A binder to this site on the heme-binding protein from Enterococcus casseliflavus has to satisfy two kinds of chemistry at once. The edge of a strand offers backbone groups for hydrogen bonding, while the helix beside it offers a largely hydrophobic surface with polar and charged residues around it. Here a nanobody is fitted to both. All structures and binding effects are computed, and only experiments could confirm them.

Target: MRLVIAIDQYVKRNYPKPVGIKVVHQGLPIIRFLMAGRKESPWLERKERTVLESGHSSLYVYAQKDRDIQFAKWAQDERYAICGGGFPIIEDRKVTGAICVSGLAHLEDHKVITEVLKQMI

Starting nanobody: QVQLVESGGGVVQAGGSLRLSCAASGSISNIFLMAWYRQAPGNVRRLVAAIGARTGDTNYEDSVRGRFTISRDNAENTVSLQMNSLKPEDTAIYYCNVFRPNLRREEIRASWGQGTQVTVSS

Modelled complex:
Amino acid sequence: MRLVIAIDQYVKRNYPKPVGIKVVHQGLPIIRFLMAGRKESPWLERKERTVLESGHSSLYVYAQKDRDIQFAKWAQDERYAICGGGFPIIEDRKVTGAICVSGLAHLEDHKVITEVLKQMI
Amino acid sequence: QVQLVESGGGVVQAGGSLRLSCAASGSISNIFLMAWYRQAPGNVRRLVAAIGARTGDTNYEDSVRGRFTISRDNAENTVSLQMNSLKPEDTAIYYCNVFRPNLRREEIRASWGQGTQVTVSS
């Protein structure tokens, strides 16, 4: 997806560290791309799971973890990521996919997604 | 919301051509990606071609590269798919799709057309 190229260029311009990028859409090819220098880690898949199972951004889940019993349980579960950097794809009020970025501080991972989307519109 | 109106489907013999068109209306100012997908009977919906609404950059599924061309007309908010050298395996329902961000809700919205049937006979 062309979004990956935009994220790669944005991160190269604005940050000294590379990120991993994952895009998942039900019925669509999964794109999993690591920028040069980014090591394998489970964080993309953990953010993906958090987004798909909550229907919210992973930053929203982070912000609500002290007010939601399920999110509080997820904070202690290594399969989830209670931190920014994941965005849901929504169709007819249902989550059908996710865009995930990992490699920076979690608020910056989230900001990468928002800023790139602003550029593309 | 976004409304998508597809046209151009039909029945054609192998080796023939069709042009699909999709007109978008409604809340369309923030569309960042427009695409065509297809779904053959018993299969999942798969990407055929995509085009950046602002940038015009294109991407194609390998099986259609060189035969299909996606294009857009920003003035009319229309995305088209020119399909040449059609094969029986291209038979499917073709769906127009657009993606829009909703940054306030921290999400991306996908909208789909109703689909248009393309049938390629041998």
């Amino acid at each position: 997806m062309r979004l990956v190229i935009a994220i790669d260029q944005y991160v190269k311009r604005n940050y000294p560290k590379p990120v991993g990028i994952k895009v998942v859409h039900q019925g669509l090819p999964i794109i999993r791309f690591l920028m040069a220098g980014r090591k394998e880690s489970p964080w993309l898949e953990r953010k993906e799971r958090t987004v798909l199972e909550s229907g919210h951004s992973s930053l929203y889940v982070y912000a609500q973890k002290d007010r939601d019993i399920q999110f509080a349980k997820w904070a202690q579960d290594e399969r989830y990521a209670i931190c920014g950097g994941g965005f849901p794809i929504i169709e007819d009020r249902k989550v059908t996919g996710a865009i995930c970025v990992s490699g920076l501080a979690h608020l910056e991972d989230h900001k990468v997604i928002t800023e790139v989307l602003k550029q593309m519109i | 919301q976004v409304q998508l109106v597809e046209s151009g489907g039909g029945v054609v013999q192998a080796g023939g051509s069709l042009r699909l068109s999709c007109a978008a209306s409604g809340s369309i100012s923030n569309i960042f990606l427009m695409a065509w997908y297809r779904q053959a009977p018993g299969n999942v919906r798969r990407l055929v071609a995509a085009i950046g609404a602002r940038t015009g950059d294109t991407n194609y599924e390998d099986s259609v590269r060189g035969r299909f061309t996606i294009s857009r007309d920003n003035a009319e908010n229309t995305v088209s798919l020119q399909m040449n050298s059609l094969k029986p395996e291209d038979t499917a329902i073709y769906y127009c799709n657009v993606f829009r961000p909703n940054l306030r809700r921290e999400e991306i919205r996908a909208s789909w057309g109703q689909g248009t049937q393309v049938t390629v006979s041998s």

Residues are numbered sequentially along each chain, not by an antibody scheme. At the start, the binder's CDR3 pairs with the target strand through backbone hydrogen bonds, from I108 to target P88 and I90 and from A110 to target I90. CDR3 also lies against the helix carrying target T114, L117 and K118. CDR1 and CDR2 reach target M120, I121 and R2. Each design mutates the best binder so far, the parent, and is judged against it.

L103Y/R109K is predicted to weaken binding. In the parent's CDR3, L103 rests against target T114, L117 and K118, and R109 touches target I90. The variant cannot be placed reliably, so its contacts are unknown. A rigid tyrosine ring may suit the helix less well than leucine, but the lysine could equally be responsible.

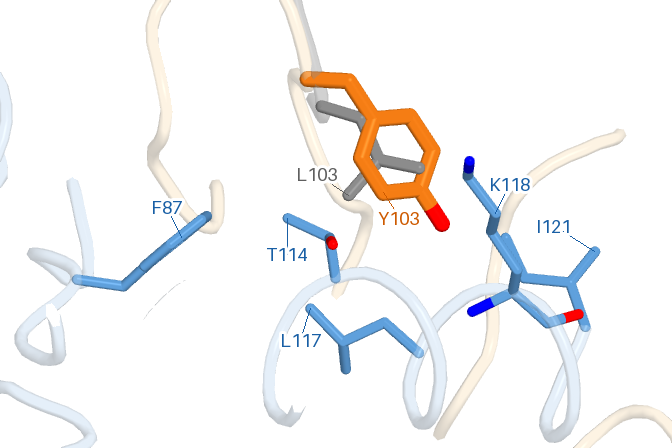
L103Y near target T114, L117 and K118, with the old side chain gray, the new one orange and target residues blue. Dashes in these pictures mark polar contacts in a single prediction; the text counts only contacts that most of the models share.

R54V/A110I is expected to reduce affinity sharply. The parent's R54, in CDR2, lies against target I121, while A110 pairs with the backbone of target I90. No dependable complex emerges. Isoleucine has the same backbone groups as alanine, so any harm at that position would presumably come from its bulk.

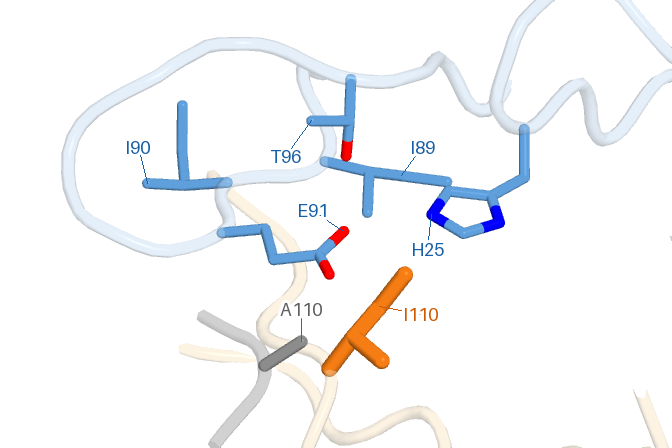
A110I beside target H25, I89, I90, E91 and T96.

R54K/L103V comes out behind in the prediction. K54 trades the contact with target I121 for a hydrogen bond to the backbone of target Q119. V103 keeps target T114 and K118 but no longer reaches L117. The design thus gives up two hydrophobic contacts, for which the new bond apparently does not compensate.

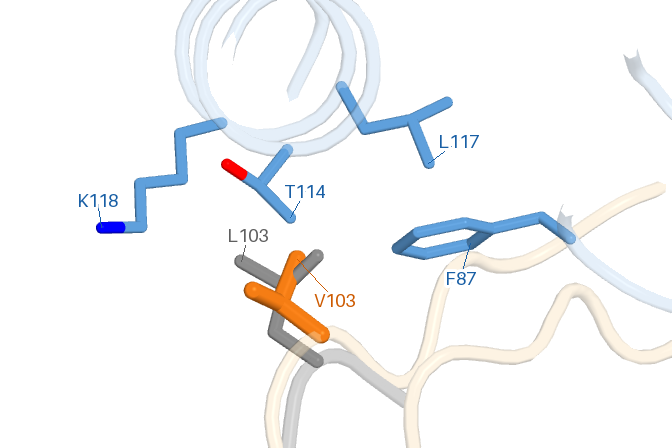
L103V with target F87, T114, L117 and K118.

T55L/D57E, in CDR2, is predicted to be harmless, though no help. T55 only grazes target R2, and leucine there finds no lasting partner. E57 stays against R2 and forms a salt bridge in place of the backbone hydrogen bond at D57. One polar interaction may simply be standing in for another.

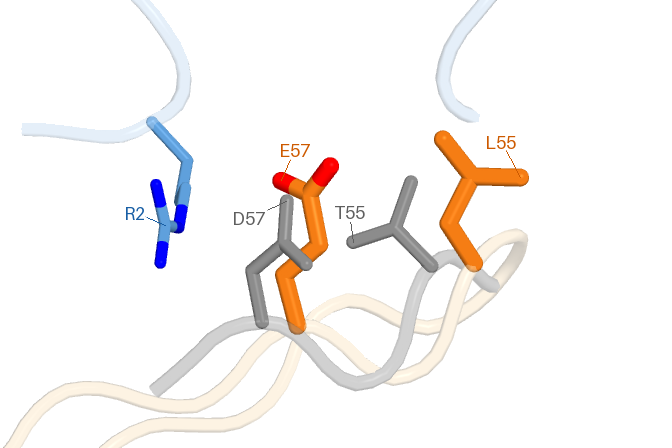
D57E and T55L with target R2.

E107D/I108F is much less likely to bind, by the model. The parent's E107 lies over target P88 and I90, and I108 both pairs with the strand and nestles among target I89, I99 and L117. The variant has no trustworthy placement. Phenylalanine may overfill that hydrophobic space, and aspartate offers less carbon to cover the strand.

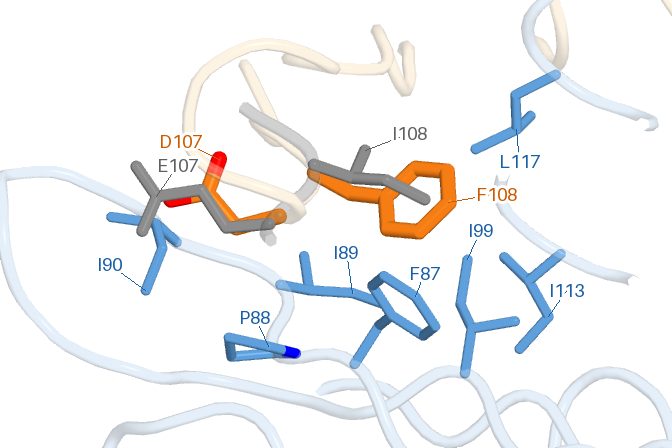
I108F and E107D with target F87, P88, I89, I90, I99 and L117.

L33S/E107H is predicted to be very harmful. L33, in CDR1, only brushes target R2 in the parent, whereas E107 covers target P88 and I90. Again the binder finds no convincing position. Histidine may be a poor partner for those nonpolar residues, or serine may support CDR1 less well; the contacts cannot decide.

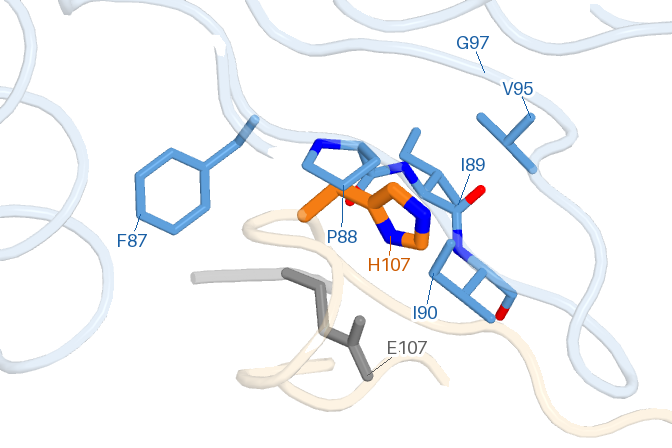
E107H laid onto the parent's pose, near target P88, I89 and I90.

E106D/E107F is expected to enhance affinity, and it becomes the parent. In CDR3, D106 gives up glutamate's hydrogen bond to target S57 and makes one to target H110, while staying against target F87. F107 covers the same target P88 and I90 as before, now with a hydrophobic ring that plausibly suits them better than a charged side chain. Binder I108 also gains target F87, and R109 loses target I90. The two mutations share the credit.

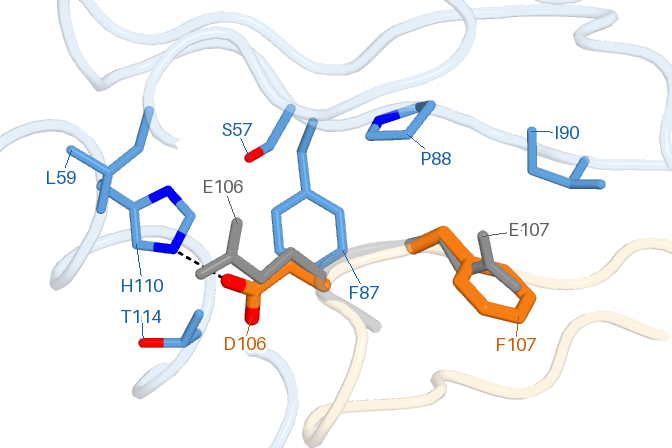
E106D and E107F with target S57, F87, P88, I90 and H110.

R100G/P101V is predicted to strengthen binding and is also carried forward. Neither arginine nor glycine at binder position 100 holds a steady contact. V101 keeps proline's contact with target L117 but exchanges I121 for F87. Elsewhere, binder L33 settles against target R2, while D57 loses its packing there and L103 leaves target L117. Adding glycine and removing proline should loosen CDR3, perhaps letting it sit better between helix and strand.

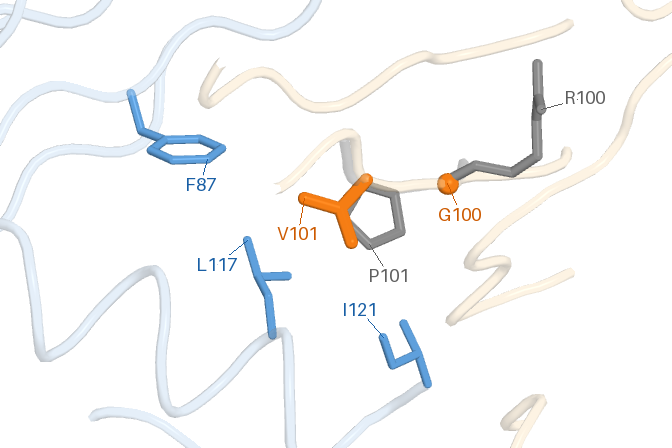
P101V and R100G with target F87, L117 and I121.

F32I/V101I is less likely to bind, by the model. In CDR1, F32 spans target L117, M120 and I121, but isoleucine misses L117. I101 keeps target L117 and shifts from F87 to I121, and binder L33 slips off target R2. Both replacements are hydrophobic, so shape is the likelier problem.

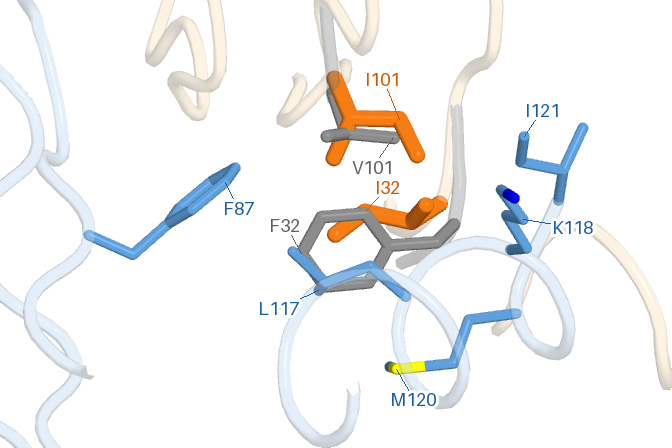
F32I and V101I with target F87, L117, M120 and I121.

A53I/L103E comes out far behind in the prediction. The parent's A53, in CDR2, skims target M120, and L103 leans on target T114 and K118. Glutamate might seem a good partner for that lysine, but no reliable complex forms in the model. Leucine may be serving as a nonpolar cover for the helix, or isoleucine may crowd CDR2.

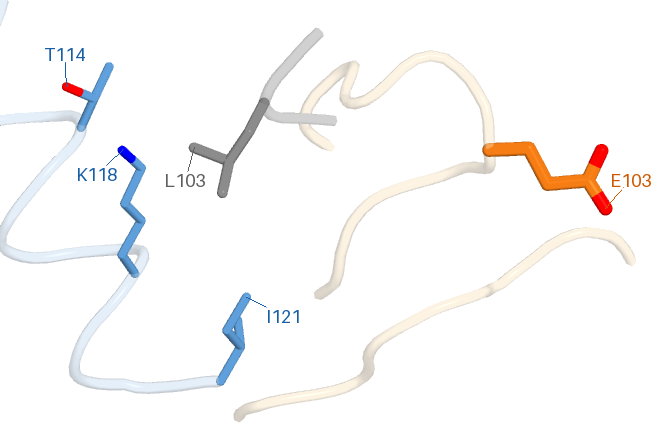
L103E laid onto the parent's pose, with target T114, K118 and I121.

N30S/F107W is predicted to be harmful. Shortening N30 in CDR1 leaves only a glancing contact with target I121, although binder V101 picks that residue up. W107 covers target P88 and I90 just as phenylalanine does. The larger ring finds no new partner, and either mutation could account for the loss.

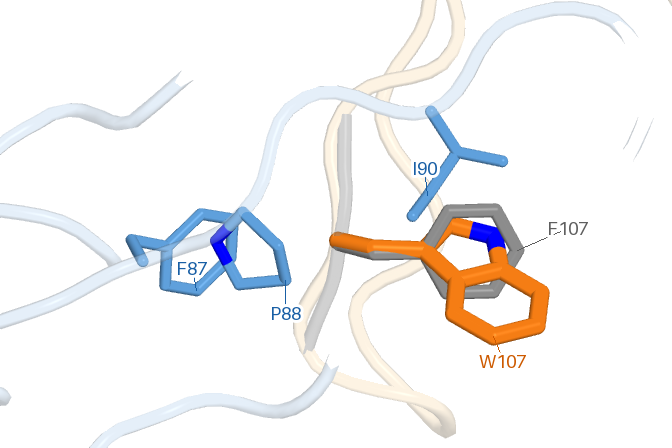
F107W with target F87, P88 and I90.

F32I/G52N is expected to reduce affinity. I32 again fails to reach target L117, and binder L33 again loses target R2. In CDR2, position 52 swaps a faint contact with R2 for one with target M120, while T58 gains a backbone hydrogen bond to R2. The same lost contacts in both F32I designs suggest that the ring matters, though the mutation never appears alone.

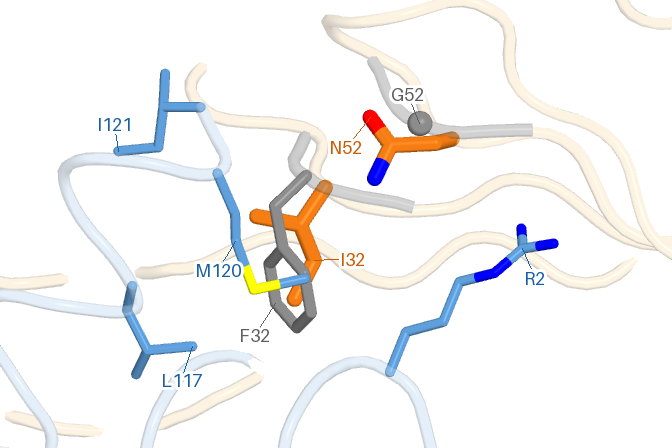
F32I and G52N with target R2, L117, M120 and I121.

T58P/I108V leaves predicted binding about where it was. Binder position 58 is only marginally in touch with target R2 either way. V108 loses target I99 and L117 but retains F87, I89 and the backbone bonds to P88 and I90. Strand pairing may matter more here than filling the whole hydrophobic space. The parent stays unchanged.

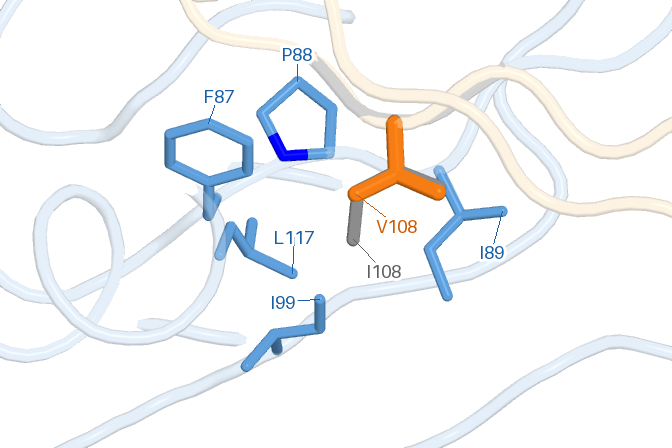
I108V with target F87, P88, I89, I99 and L117.

D106E/F107G is predicted to weaken binding severely. E106 hydrogen bonds to both target S57 and H110, and binder V101 gains target I121. Glycine, however, loses target I90 and scarcely meets F87 and P88. Since position 106 remains well engaged, the likelier cause is removing the ring, which uncovers the strand and makes the neighboring binder backbone more flexible.

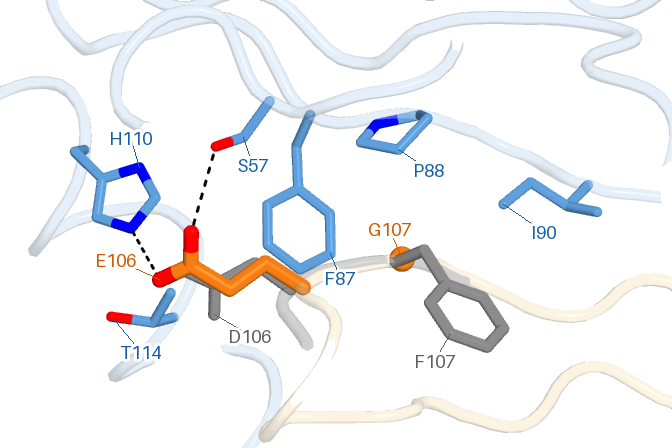
D106E and F107G with target S57, F87, P88, I90 and H110.

L33Q/A53P comes out ahead in the prediction and becomes the parent. Where leucine merely rests against target R2, glutamine hydrogen bonds to it, and binder F32 adds a backbone bond to R2 while releasing target I121. P53 loses alanine's slight contact with target M120, so any benefit from it is probably indirect, perhaps through stiffening CDR2. Framework V44 and R46 also meet target P29, suggesting a small shift of the whole binder.

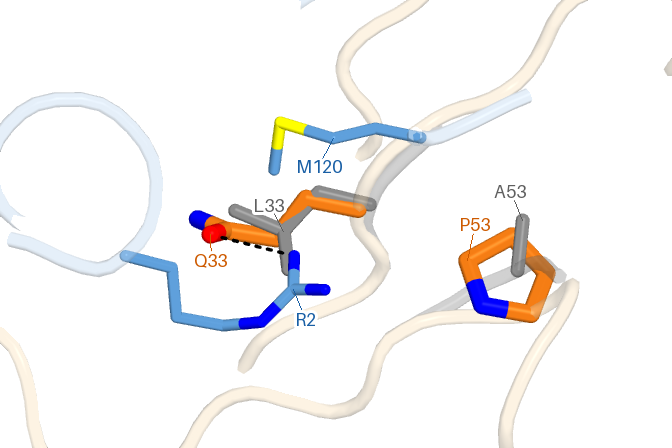
L33Q and A53P with target R2 and M120.

R54E/L103W is predicted to be harmful. The parent's R54 lies along target M120 and I121 and hydrogen bonds to the I121 backbone; glutamate keeps none of this. W103 adds target L117 and I121 to leucine's contacts, and binder F32 and P53 also reach I121, but V101 loses target F87. I121 ends the target chain, so its carboxylate may repel E54, although tryptophan could also be at fault.

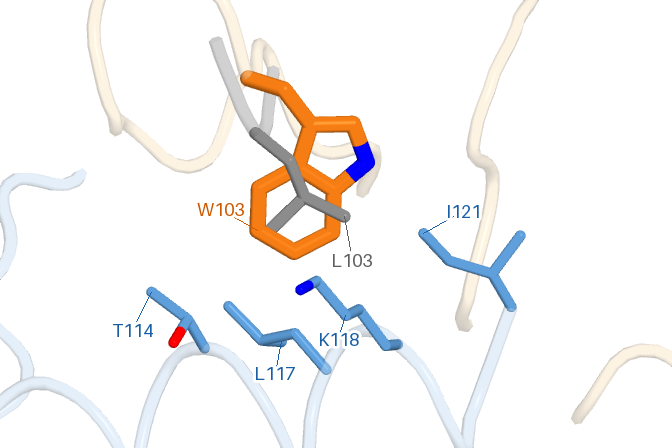
L103W with target T114, L117, K118 and I121.

The best design overall carries L33Q/A53P/R100G/P101V/E106D/E107F. It comes out far ahead of the starting nanobody in the prediction, with a confidently modelled interface.

Final nanobody: QVQLVESGGGVVQAGGSLRLSCAASGSISNIFQMAWYRQAPGNVRRLVAAIGPRTGDTNYEDSVRGRFTISRDNAENTVSLQMNSLKPEDTAIYYCNVFGVNLRRDFIRASWGQGTQVTVSS

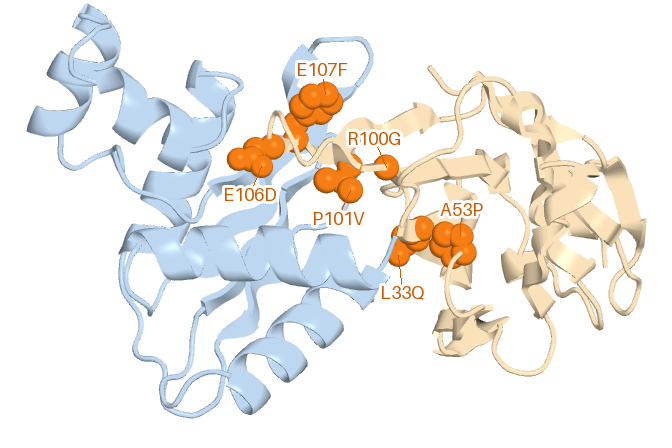
The final complex, with the target pale blue, the binder pale orange and side chains that differ from the start as orange spheres.

The predictions favor a CDR3 that pairs with the target strand through binder positions 108 and 110 and surrounds that pairing with well-sized hydrophobic side chains. That means phenylalanine at 107 over target P88 and I90, isoleucine or valine at 108, and alanine at 110. Against the target helix, they favor binder V101, L103 and F32, with the framework contributing Y37 against target L28 and W112 against H25 and E91. Around the rim they favor specific polar partners: binder D106 for target H110, Q33 and an acidic residue at 57 for target R2, and R54 for the target's C-terminal end.

The changes to avoid are extra bulk at binder 108 or 110, a small or polar residue at 107, loss of the ring at 32, and replacement of R54 or L103. Because every design changes two residues together, these preferences remain inferences about individual positions.